User: The target is a DUF1456 family protein from Cronobacter, and the binder is an antibody Fv.

Target sequence: MDNAQLTVNLKLIASALKLTRHDLVEIVREGGMEISSTHADKWLRAKGATKIATGNSADYGAHINRTETIKDDEFRALCIGLKPWLDKLSAEK

Starting binder: VH: EVQLVQSGAEVKKPGASVKVSCKASGYTFTRYDIHWVRQAPGQGLEWIGGIYPRIGKTFYRRKFQGRVTMTADTSTSTVYMELSSLRSEDTAVYYCARLDLSEEPKTYWGQGTLVTVSS VL: DVQVTQSPSSLSASVGDRVTITCRSSESIDEDDGDIYLSWYLHKPGKAPQLLIYEEFTRASGVPDRFSGSGSGTDFTLTISSLQPEDFATYYCQQEDDYYVTFGQGTKVEIK

Computed backbone of the complex, before any changes:
Amino acid sequence: MDNAQLTVNLKLIASALKLTRHDLVEIVREGGMEISSTHADKWLRAKGATKIATGNSADYGAHINRTETIKDDEFRALCIGLKPWLDKLSAEK
Amino acid sequence: EVQLVQSGAEVKKPGASVKVSCKASGYTFTRYDIHWVRQAPGQGLEWIGGIYPRIGKTFYRRKFQGRVTMTADTSTSTVYMELSSLRSEDTAVYYCARLDLSEEPKTYWGQGTLVTVSS
Amino acid sequence: DVQVTQSPSSLSASVGDRVTITCRSSESIDEDDGDIYLSWYLHKPGKAPQLLIYEEFTRASGVPDRFSGSGSGTDFTLTISSLQPEDFATYYCQQEDDYYVTFGQGTKVEIK
Repeated sequence: MDNAQLTVNLKLIASALKLTRHDLVEIVREGGMEISSTHADKWLRAKGATKIATGNSADYGAHINRTETIKDDEFRALCIGLKPWLDKLSAEK
Repeated sequence: EVQLVQSGAEVKKPGASVKVSCKASGYTFTRYDIHWVRQAPGQGLEWIGGIYPRIGKTFYRRKFQGRVTMTADTSTSTVYMELSSLRSEDTAVYYCARLDLSEEPKTYWGQGTLVTVSS
Repeated sequence: DVQVTQSPSSLSASVGDRVTITCRSSESIDEDDGDIYLSWYLHKPGKAPQLLIYEEFTRASGVPDRFSGSGSGTDFTLTISSLQPEDFATYYCQQEDDYYVTFGQGTKVEIK
């Protein structure tokens, strides 16, 4: 499964469990990997049909990529961390 | 409709502490972080820190590390910011705000709380 | 902590003028990192700050076309192509880096 398909699957999991970018950081940490909240946010971003055109720039120069695919090791960390993280939420009360 | 409602104005002496509350409504409280931003008279906006209520994770500007404590009470949908060892330069209007744009590209601000530190 | 510096601190302009405001980060924003989010706000006394631009270049809902963002690396610019009477306000850039938020010191745009 390529990284694009892994990212689709991540989005489906996040939607089903109503996960935020902050939750994804904690889940992936439970799976043994550190990421930034902005990195997790880029996984959840929908690709715009006109990424530069959806910007406010009528001008030349849109240049920062706001999407990212999840990699195999990141997706594995998410899968490993998901159950321990959910168990902690349940035990909390 | 999203609302952030803050506690009332405070007058404090140097060396004291202040605790400002921010009650959130109109959205899922645990889903968004809440930030604290202040504006001293004649000055710009200054970020103090924030909290993610679901797990109580805090993140503070280094300038305030050791003087600020933020907490969240999910049962009342309320965040608190406590600033200790007050100085005259801490006189400001303190705002709580929902600034995360990743799910909804809109910000929400409390009405502000004036904290006056005077001898 | 990241420092963010706006330039100028204030300016005087007339209705119809083109206005530019720059925002410089103390830390380089590599194109490949793309982990830093930059926003622009308009702030008038007695009102909440109004989001103008988020994610460097995207206009918030209801924000007129005369507002645009540009830039790369450490340097970003807010442009108002034709200043209107309601645009006299203080403008802030805001940078977000992994939970942490930094505001520029502000740029006051005054009527000439």

What does the site look like?

Model: It is largely helical and highly charged. The heavy chain (HC) faces target Thr20, Arg21, His22, Asp23 and Glu26. The light chain (LC) meets target Ser36 to Thr38 and a basic patch including Lys42, Arg45 and Arg66. Numbering is sequential along each chain, without an antibody scheme. All structures and binding effects here are computed, not measured.

User: Rank HC Arg31Leu/LC Thr58Asp against the starting design: which binds more strongly?

Model: The variant is predicted to be stronger and becomes the running best. HC Leu31, in CDR-H1, trades arginine's hydrogen bond to the target Lys18 backbone for packing there, and still touches target Thr20. LC position 58, in CDR-L2, goes from no steady contact to a salt bridge with target Lys51. The pose also shifts, and neither substitution can be credited alone.

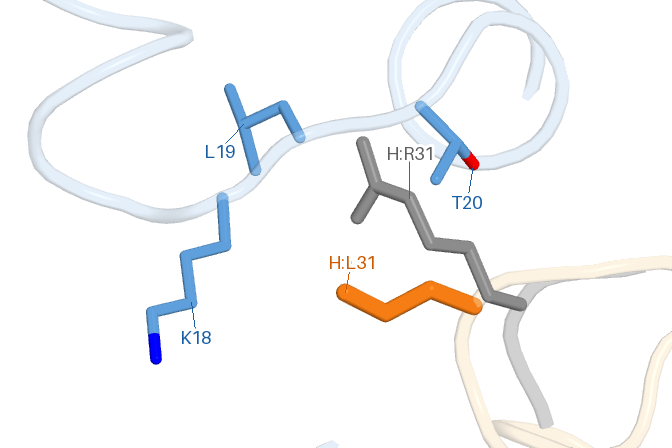
HC Arg31Leu near target Lys18 and Thr20, with the old side chain gray, the new one orange and target residues blue. Each close-up shows one of several predicted models, with close polar atoms joined by dashes; only those that persist from model to model count as bonds in the text.

User: Does LC Tyr37Asp bind more tightly or more loosely than the running best?

Model: More loosely, by prediction. This CDR-L1 tyrosine rests against target Thr38 and Arg66 and hydrogen-bonds to target Asp41 and Arg45. Aspartate keeps none of these contacts. Its charge suits the basic patch, but it is probably too short to reach.

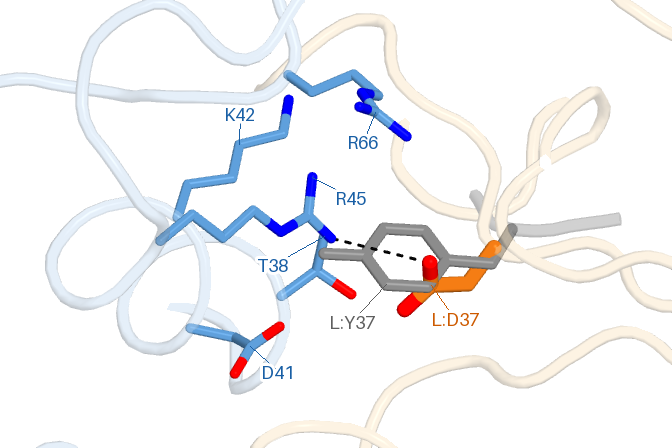
LC Tyr37Asp with target Thr38, Asp41, Arg45 and Arg66.

User: Does HC Arg54Asp/LC Asp33Arg improve binding, or is it a liability?

Model: It is a severe predicted liability, leaving no reliable pose. HC Arg54, in CDR-H2, forms a salt bridge with target Asp23 and hydrogen-bonds to the backbone of target Leu17 and Lys18. Aspartate there would plausibly repel that acid. LC Asp33 has no steady contact, though its charge reversal may contribute.

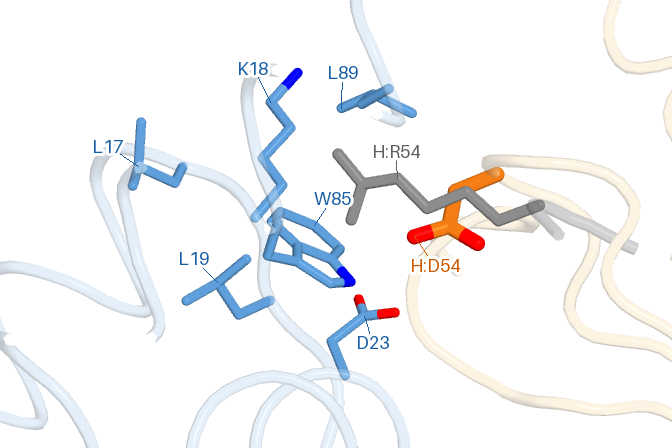
HC Arg54Asp with target Leu17, Lys18 and Asp23.

User: Does LC Asp35Asn make it bind better?

Model: No, predicted binding stays about the same, so it is not kept. Asparagine preserves this CDR-L1 residue's packing and backbone hydrogen bond with target Thr38. The salt bridge to target Lys42 disappears, and seems dispensable here.

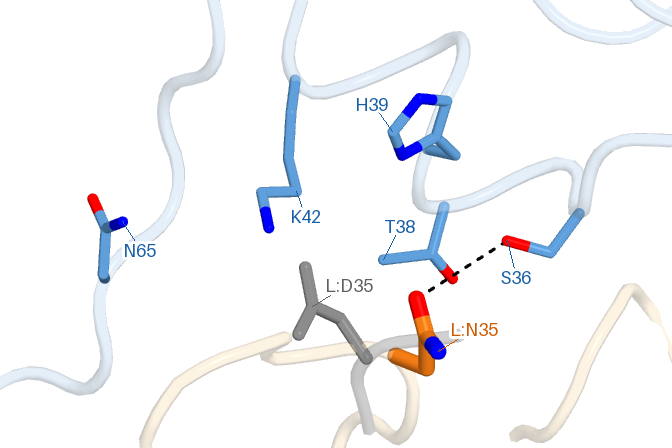
LC Asp35Asn beside target Thr38 and Lys42.

User: Rank HC Arg54His against the running best.

Model: The running best is predicted to bind far more strongly. The variant cannot be placed with confidence, so replacing this arginine alone is enough to do the damage. Histidine is shorter and mostly uncharged, and probably cannot span target Asp23 and the nearby backbone.

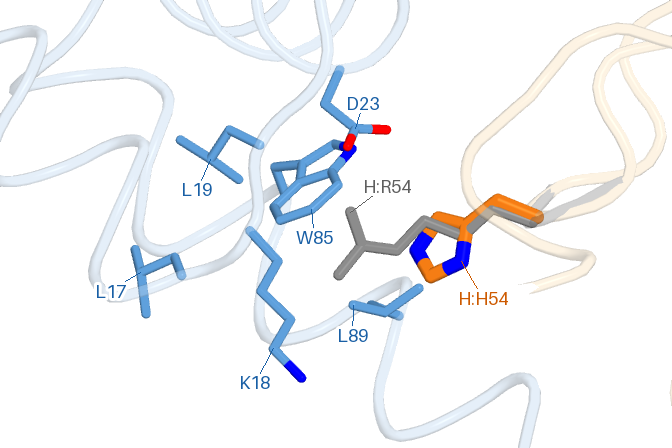
HC Arg54His laid onto the earlier pose, near target Leu17, Lys18 and Asp23.

User: Is binding tighter or looser with HC Lys57Tyr/LC Asp30Tyr?

Model: Looser, in the prediction. HC Lys57, in CDR-H2, pairs with target Glu26, which tyrosine only grazes. LC position 30 loses a marginal contact with target Ile64. The lost salt bridge is the likelier cause, but the substitutions are not separated.

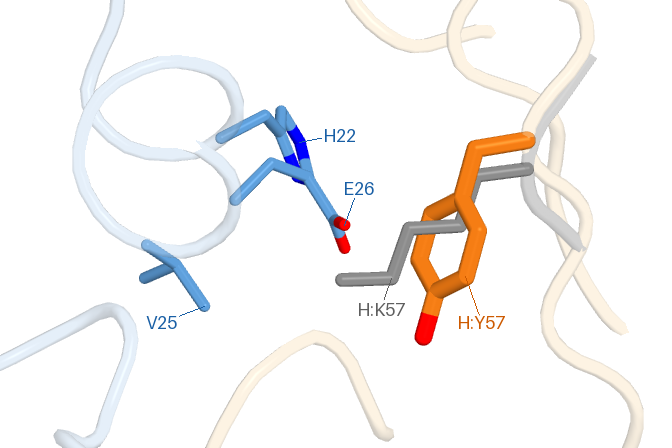
HC Lys57Tyr with target His22, Val25 and Glu26.

User: Is LC Ile29Leu/Tyr37Asp an improvement or a liability?

Model: A predicted liability. LC position 37 again loses its contacts and the pose moves, while LC position 29 gives up a faint touch on target Arg66. Since LC Tyr37Asp is unfavorable alone, it could account for this result.

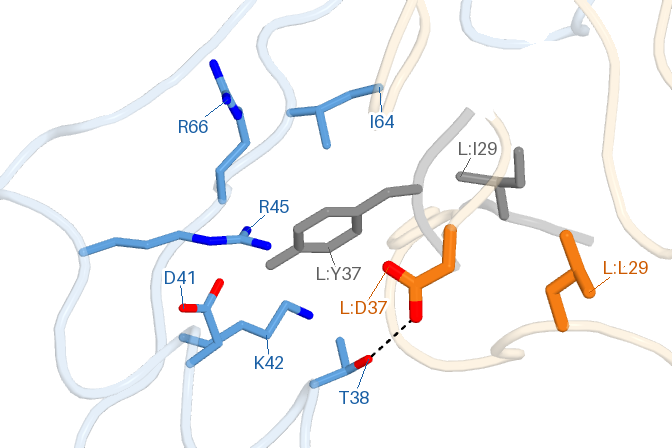
LC Ile29Leu/Tyr37Asp near target Thr38, Asp41 and Arg66.

User: Does LC Asp35Glu/Asp98Tyr bind the target better?

Model: No, it is predicted to bind worse. LC Glu35 gains a hydrogen bond to target Ser36 but loses the bridge to target Lys42. In CDR-L3, LC Tyr98 packs against target Ile35 and Ser36, but one backbone hydrogen bond replaces aspartate's two bonds to target Ser37. A small polar residue may fit there better, although either substitution could be responsible.

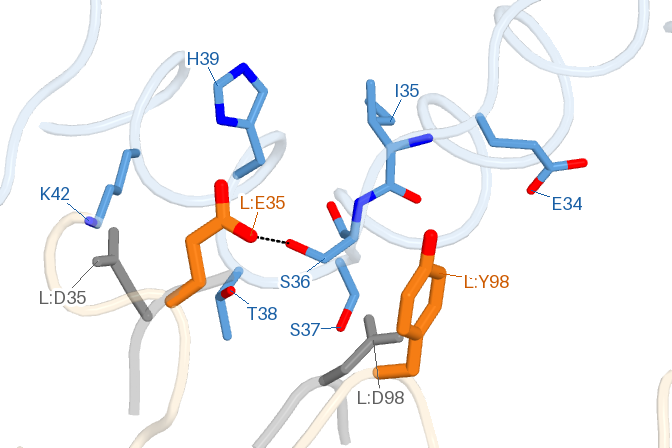
LC Asp35Glu/Asp98Tyr with target Ile35, Ser36, Ser37 and Lys42.

User: Which binds more strongly, HC Asp33Leu or the running best?

Model: The variant appears stronger in the prediction and is carried forward. This CDR-H1 position gives up a hydrogen bond to target His22 but still packs against it. The pose shifts, LC Tyr99 now hydrogen-bonds to that histidine, and HC Asp100 regains a salt bridge to target Arg21 lost in the first trial. Leucine may be easier to bury against the ring than a charged group that must shed water.

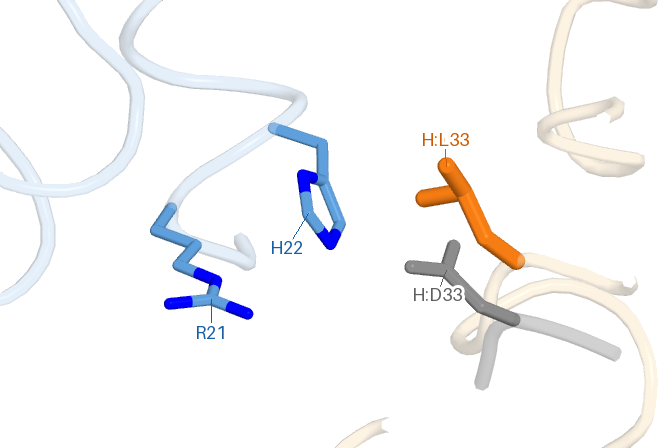
HC Asp33Leu beside target Arg21 and His22.

User: Does HC Leu31Tyr/LC Glu56Tyr tighten or loosen binding?

Model: Neither; it is expected to bind about as well, and the running best stands. HC Tyr31 touches target Thr20 as leucine does. LC Tyr56 loses glutamate's salt bridges to target Lys51 and Arg66, perhaps offset by new CDR-L1 contacts.

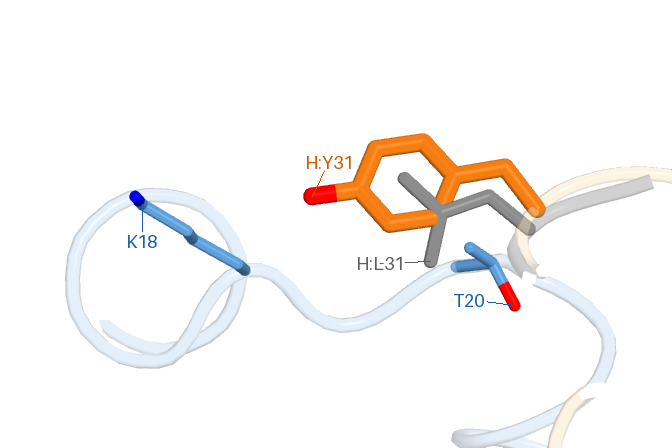
HC Leu31Tyr near target Lys18 and Thr20.

User: Does HC Tyr52Arg help or hurt?

Model: It hurts predicted binding greatly, and no dependable pose emerges. This CDR-H2 tyrosine hydrogen-bonds to target Thr20 and Asp23 while lying against target His22 and Asp23. Flexible arginine probably cannot reproduce that ring and hydroxyl geometry, even with an acid nearby.

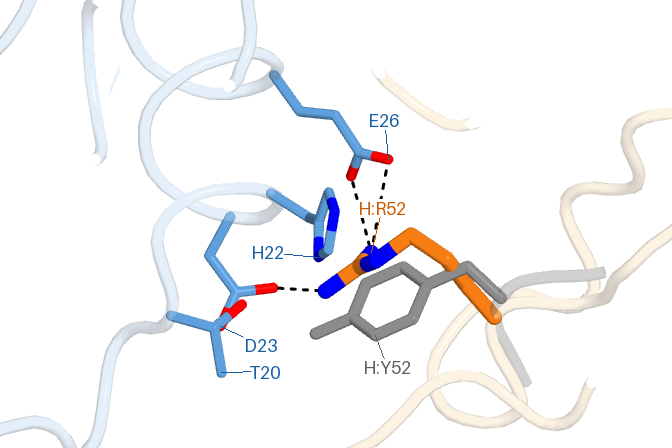
HC Tyr52Arg with target Thr20, His22 and Asp23.

User: Does LC Glu31Asp/Asp97Lys make binding better?

Model: Yes, predicted binding goes up, making this the running best. LC Glu31 only brushes target Lys42, whereas the shorter aspartate forms a salt bridge with it and hydrogen-bonds to target Thr38. In the shifted pose, LC Asp32 also engages target Ser36 and His39. LC position 97 has no steady contact either way but could act indirectly, so the credit belongs to the pair.

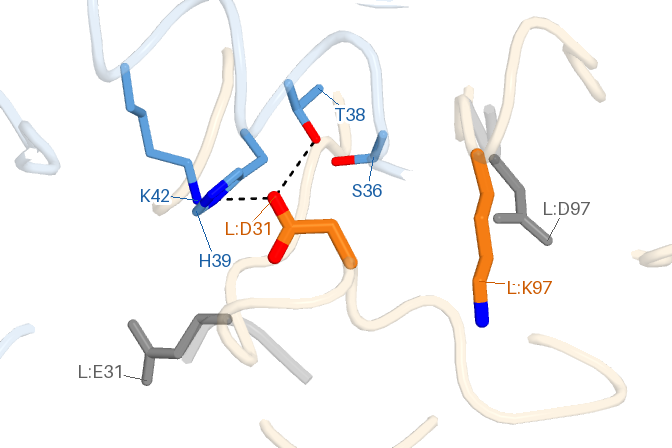
LC Glu31Asp/Asp97Lys, the old binder laid onto the new pose, with target Ser36, Thr38, His39 and Lys42.

User: How does LC Glu55Asp rank against the running best?

Model: They look equivalent in the prediction, so glutamate stays. Shortening this CDR-L2 side chain removes salt bridges to target Arg45, Lys51 and Arg66. The contacts do not explain why that costs so little.

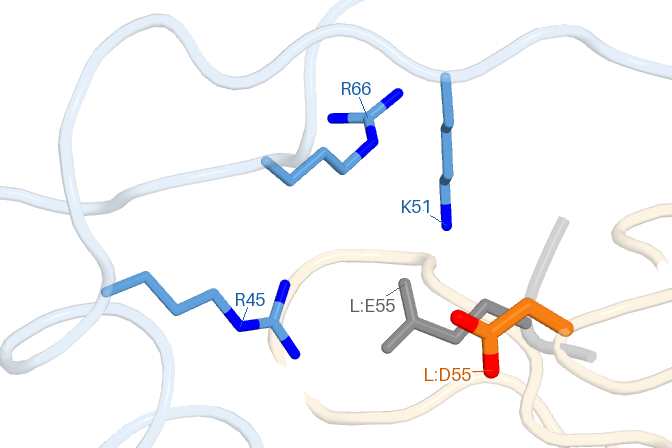
LC Glu55Asp with target Arg45, Lys51 and Arg66.

User: Does HC Tyr52Gln/Ser102Met bind more tightly or more loosely?

Model: Far more loosely, as modelled. HC Gln52 keeps the hydrogen bond to target Thr20 but loses tyrosine's contacts with target His22 and Asp23. HC Met102, in CDR-H3, packs against target Asp41, which serine hardly reaches. Losing the ring is the likelier cause, though methionine may contribute.

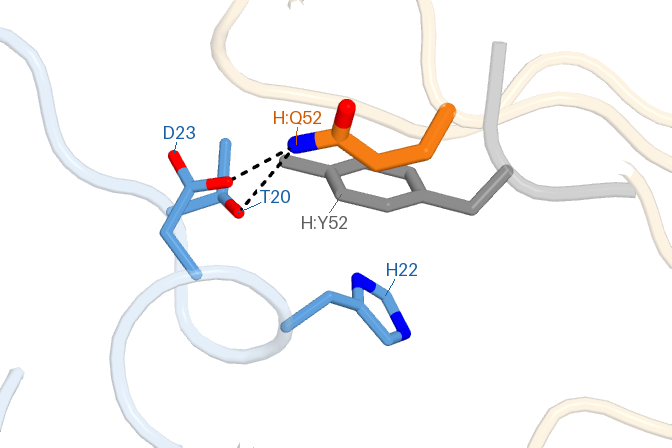
HC Tyr52Gln beside target Thr20, His22 and Asp23.

User: Is HC Leu31Trp/Asp100Glu a gain or a liability?

Model: Neither; it is predicted to be neutral and is not adopted. HC Trp31 meets target Thr20 just as leucine does. HC Glu100, in CDR-H3, keeps the salt bridge to target Arg21 and adds packing and a hydrogen bond with target His22, without evident net benefit.

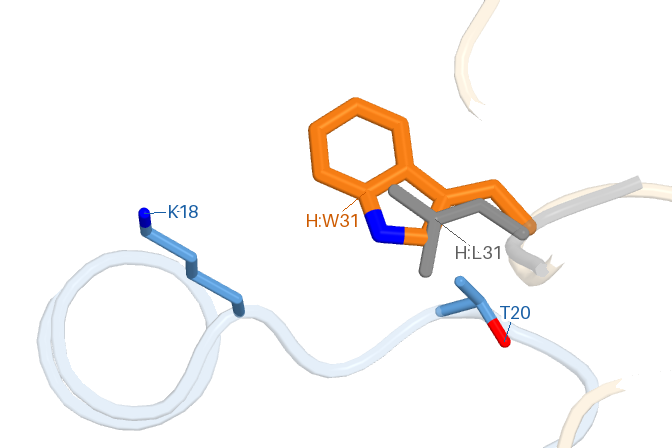
HC Leu31Trp near target Lys18 and Thr20.

User: Does HC Tyr52Ser/Ser102Lys bind better?

Model: No, predicted binding is far worse, with no trustworthy pose. Serine offers a hydroxyl but presumably lacks the reach and surface to cover target His22 and Asp23. The lysine's share is unknown.

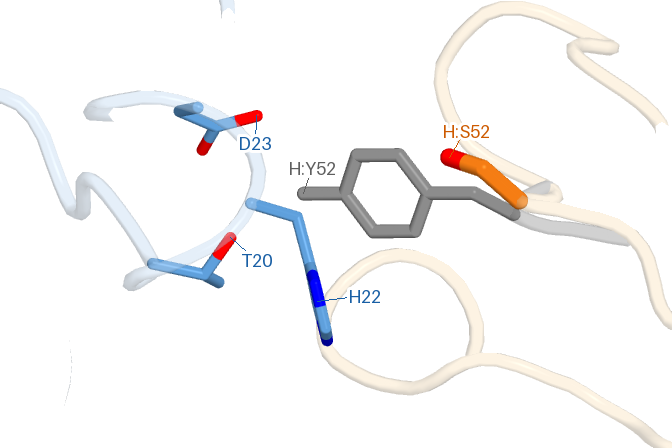
HC Tyr52Ser laid onto the earlier pose, with target Thr20, His22 and Asp23.

User: Rank LC Asp58Leu against the running best.

Model: They are predicted to be about equal, so aspartate remains. Leucine loses the salt bridge to target Lys51 but still packs against it, adding contacts with target Ala53 and His63. Nonpolar contact may compensate for the lost charge pair.

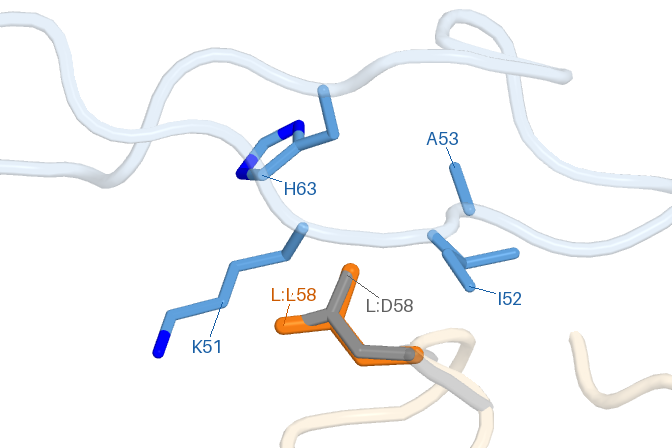
LC Asp58Leu with target Lys51, Ala53 and His63.

User: Which design is best overall?

Model: The one carrying HC Arg31Leu/Asp33Leu and LC Glu31Asp/Thr58Asp/Asp97Lys. It is predicted to bind far better than the start, with a confidently modelled interface.

Final binder: VH: EVQLVQSGAEVKKPGASVKVSCKASGYTFTLYLIHWVRQAPGQGLEWIGGIYPRIGKTFYRRKFQGRVTMTADTSTSTVYMELSSLRSEDTAVYYCARLDLSEEPKTYWGQGTLVTVSS VL: DVQVTQSPSSLSASVGDRVTITCRSSESIDDDDGDIYLSWYLHKPGKAPQLLIYEEFDRASGVPDRFSGSGSGTDFTLTISSLQPEDFATYYCQQEKDYYVTFGQGTKVEIK

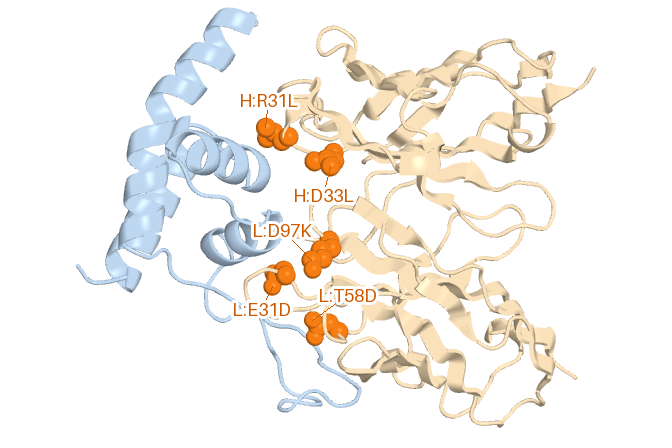
The final complex, target pale blue and binder pale orange, with side chains that differ from the start as orange spheres.

User: What does this target want from a binder?

Model: Above all, the predictions favor tyrosine at HC 52 and arginine at HC 54, gripping the target around Thr20, His22 and Asp23. Nearby they favor leucine over aspartate at HC 33, against target His22, and probably lysine at HC 57 for target Glu26.

On the light chain, they favor tyrosine over aspartate at position 37. Paired substitutions also support LC Asp31, facing target Thr38 and Lys42, together with LC Lys97, and more tentatively LC Asp98 at target Ser37. There appears to be latitude for large hydrophobic residues at HC 31, either acid at HC 100, and aspartate or leucine at LC 58.

The predictions argue against replacing HC Tyr52 or Arg54, or trading a well-packed tyrosine for a charge merely because an opposite charge lies nearby. They also caution against valuing every salt bridge equally: those from LC 35, 55, 56 and 58 to the basic patch can each be lost with little change in predicted binding.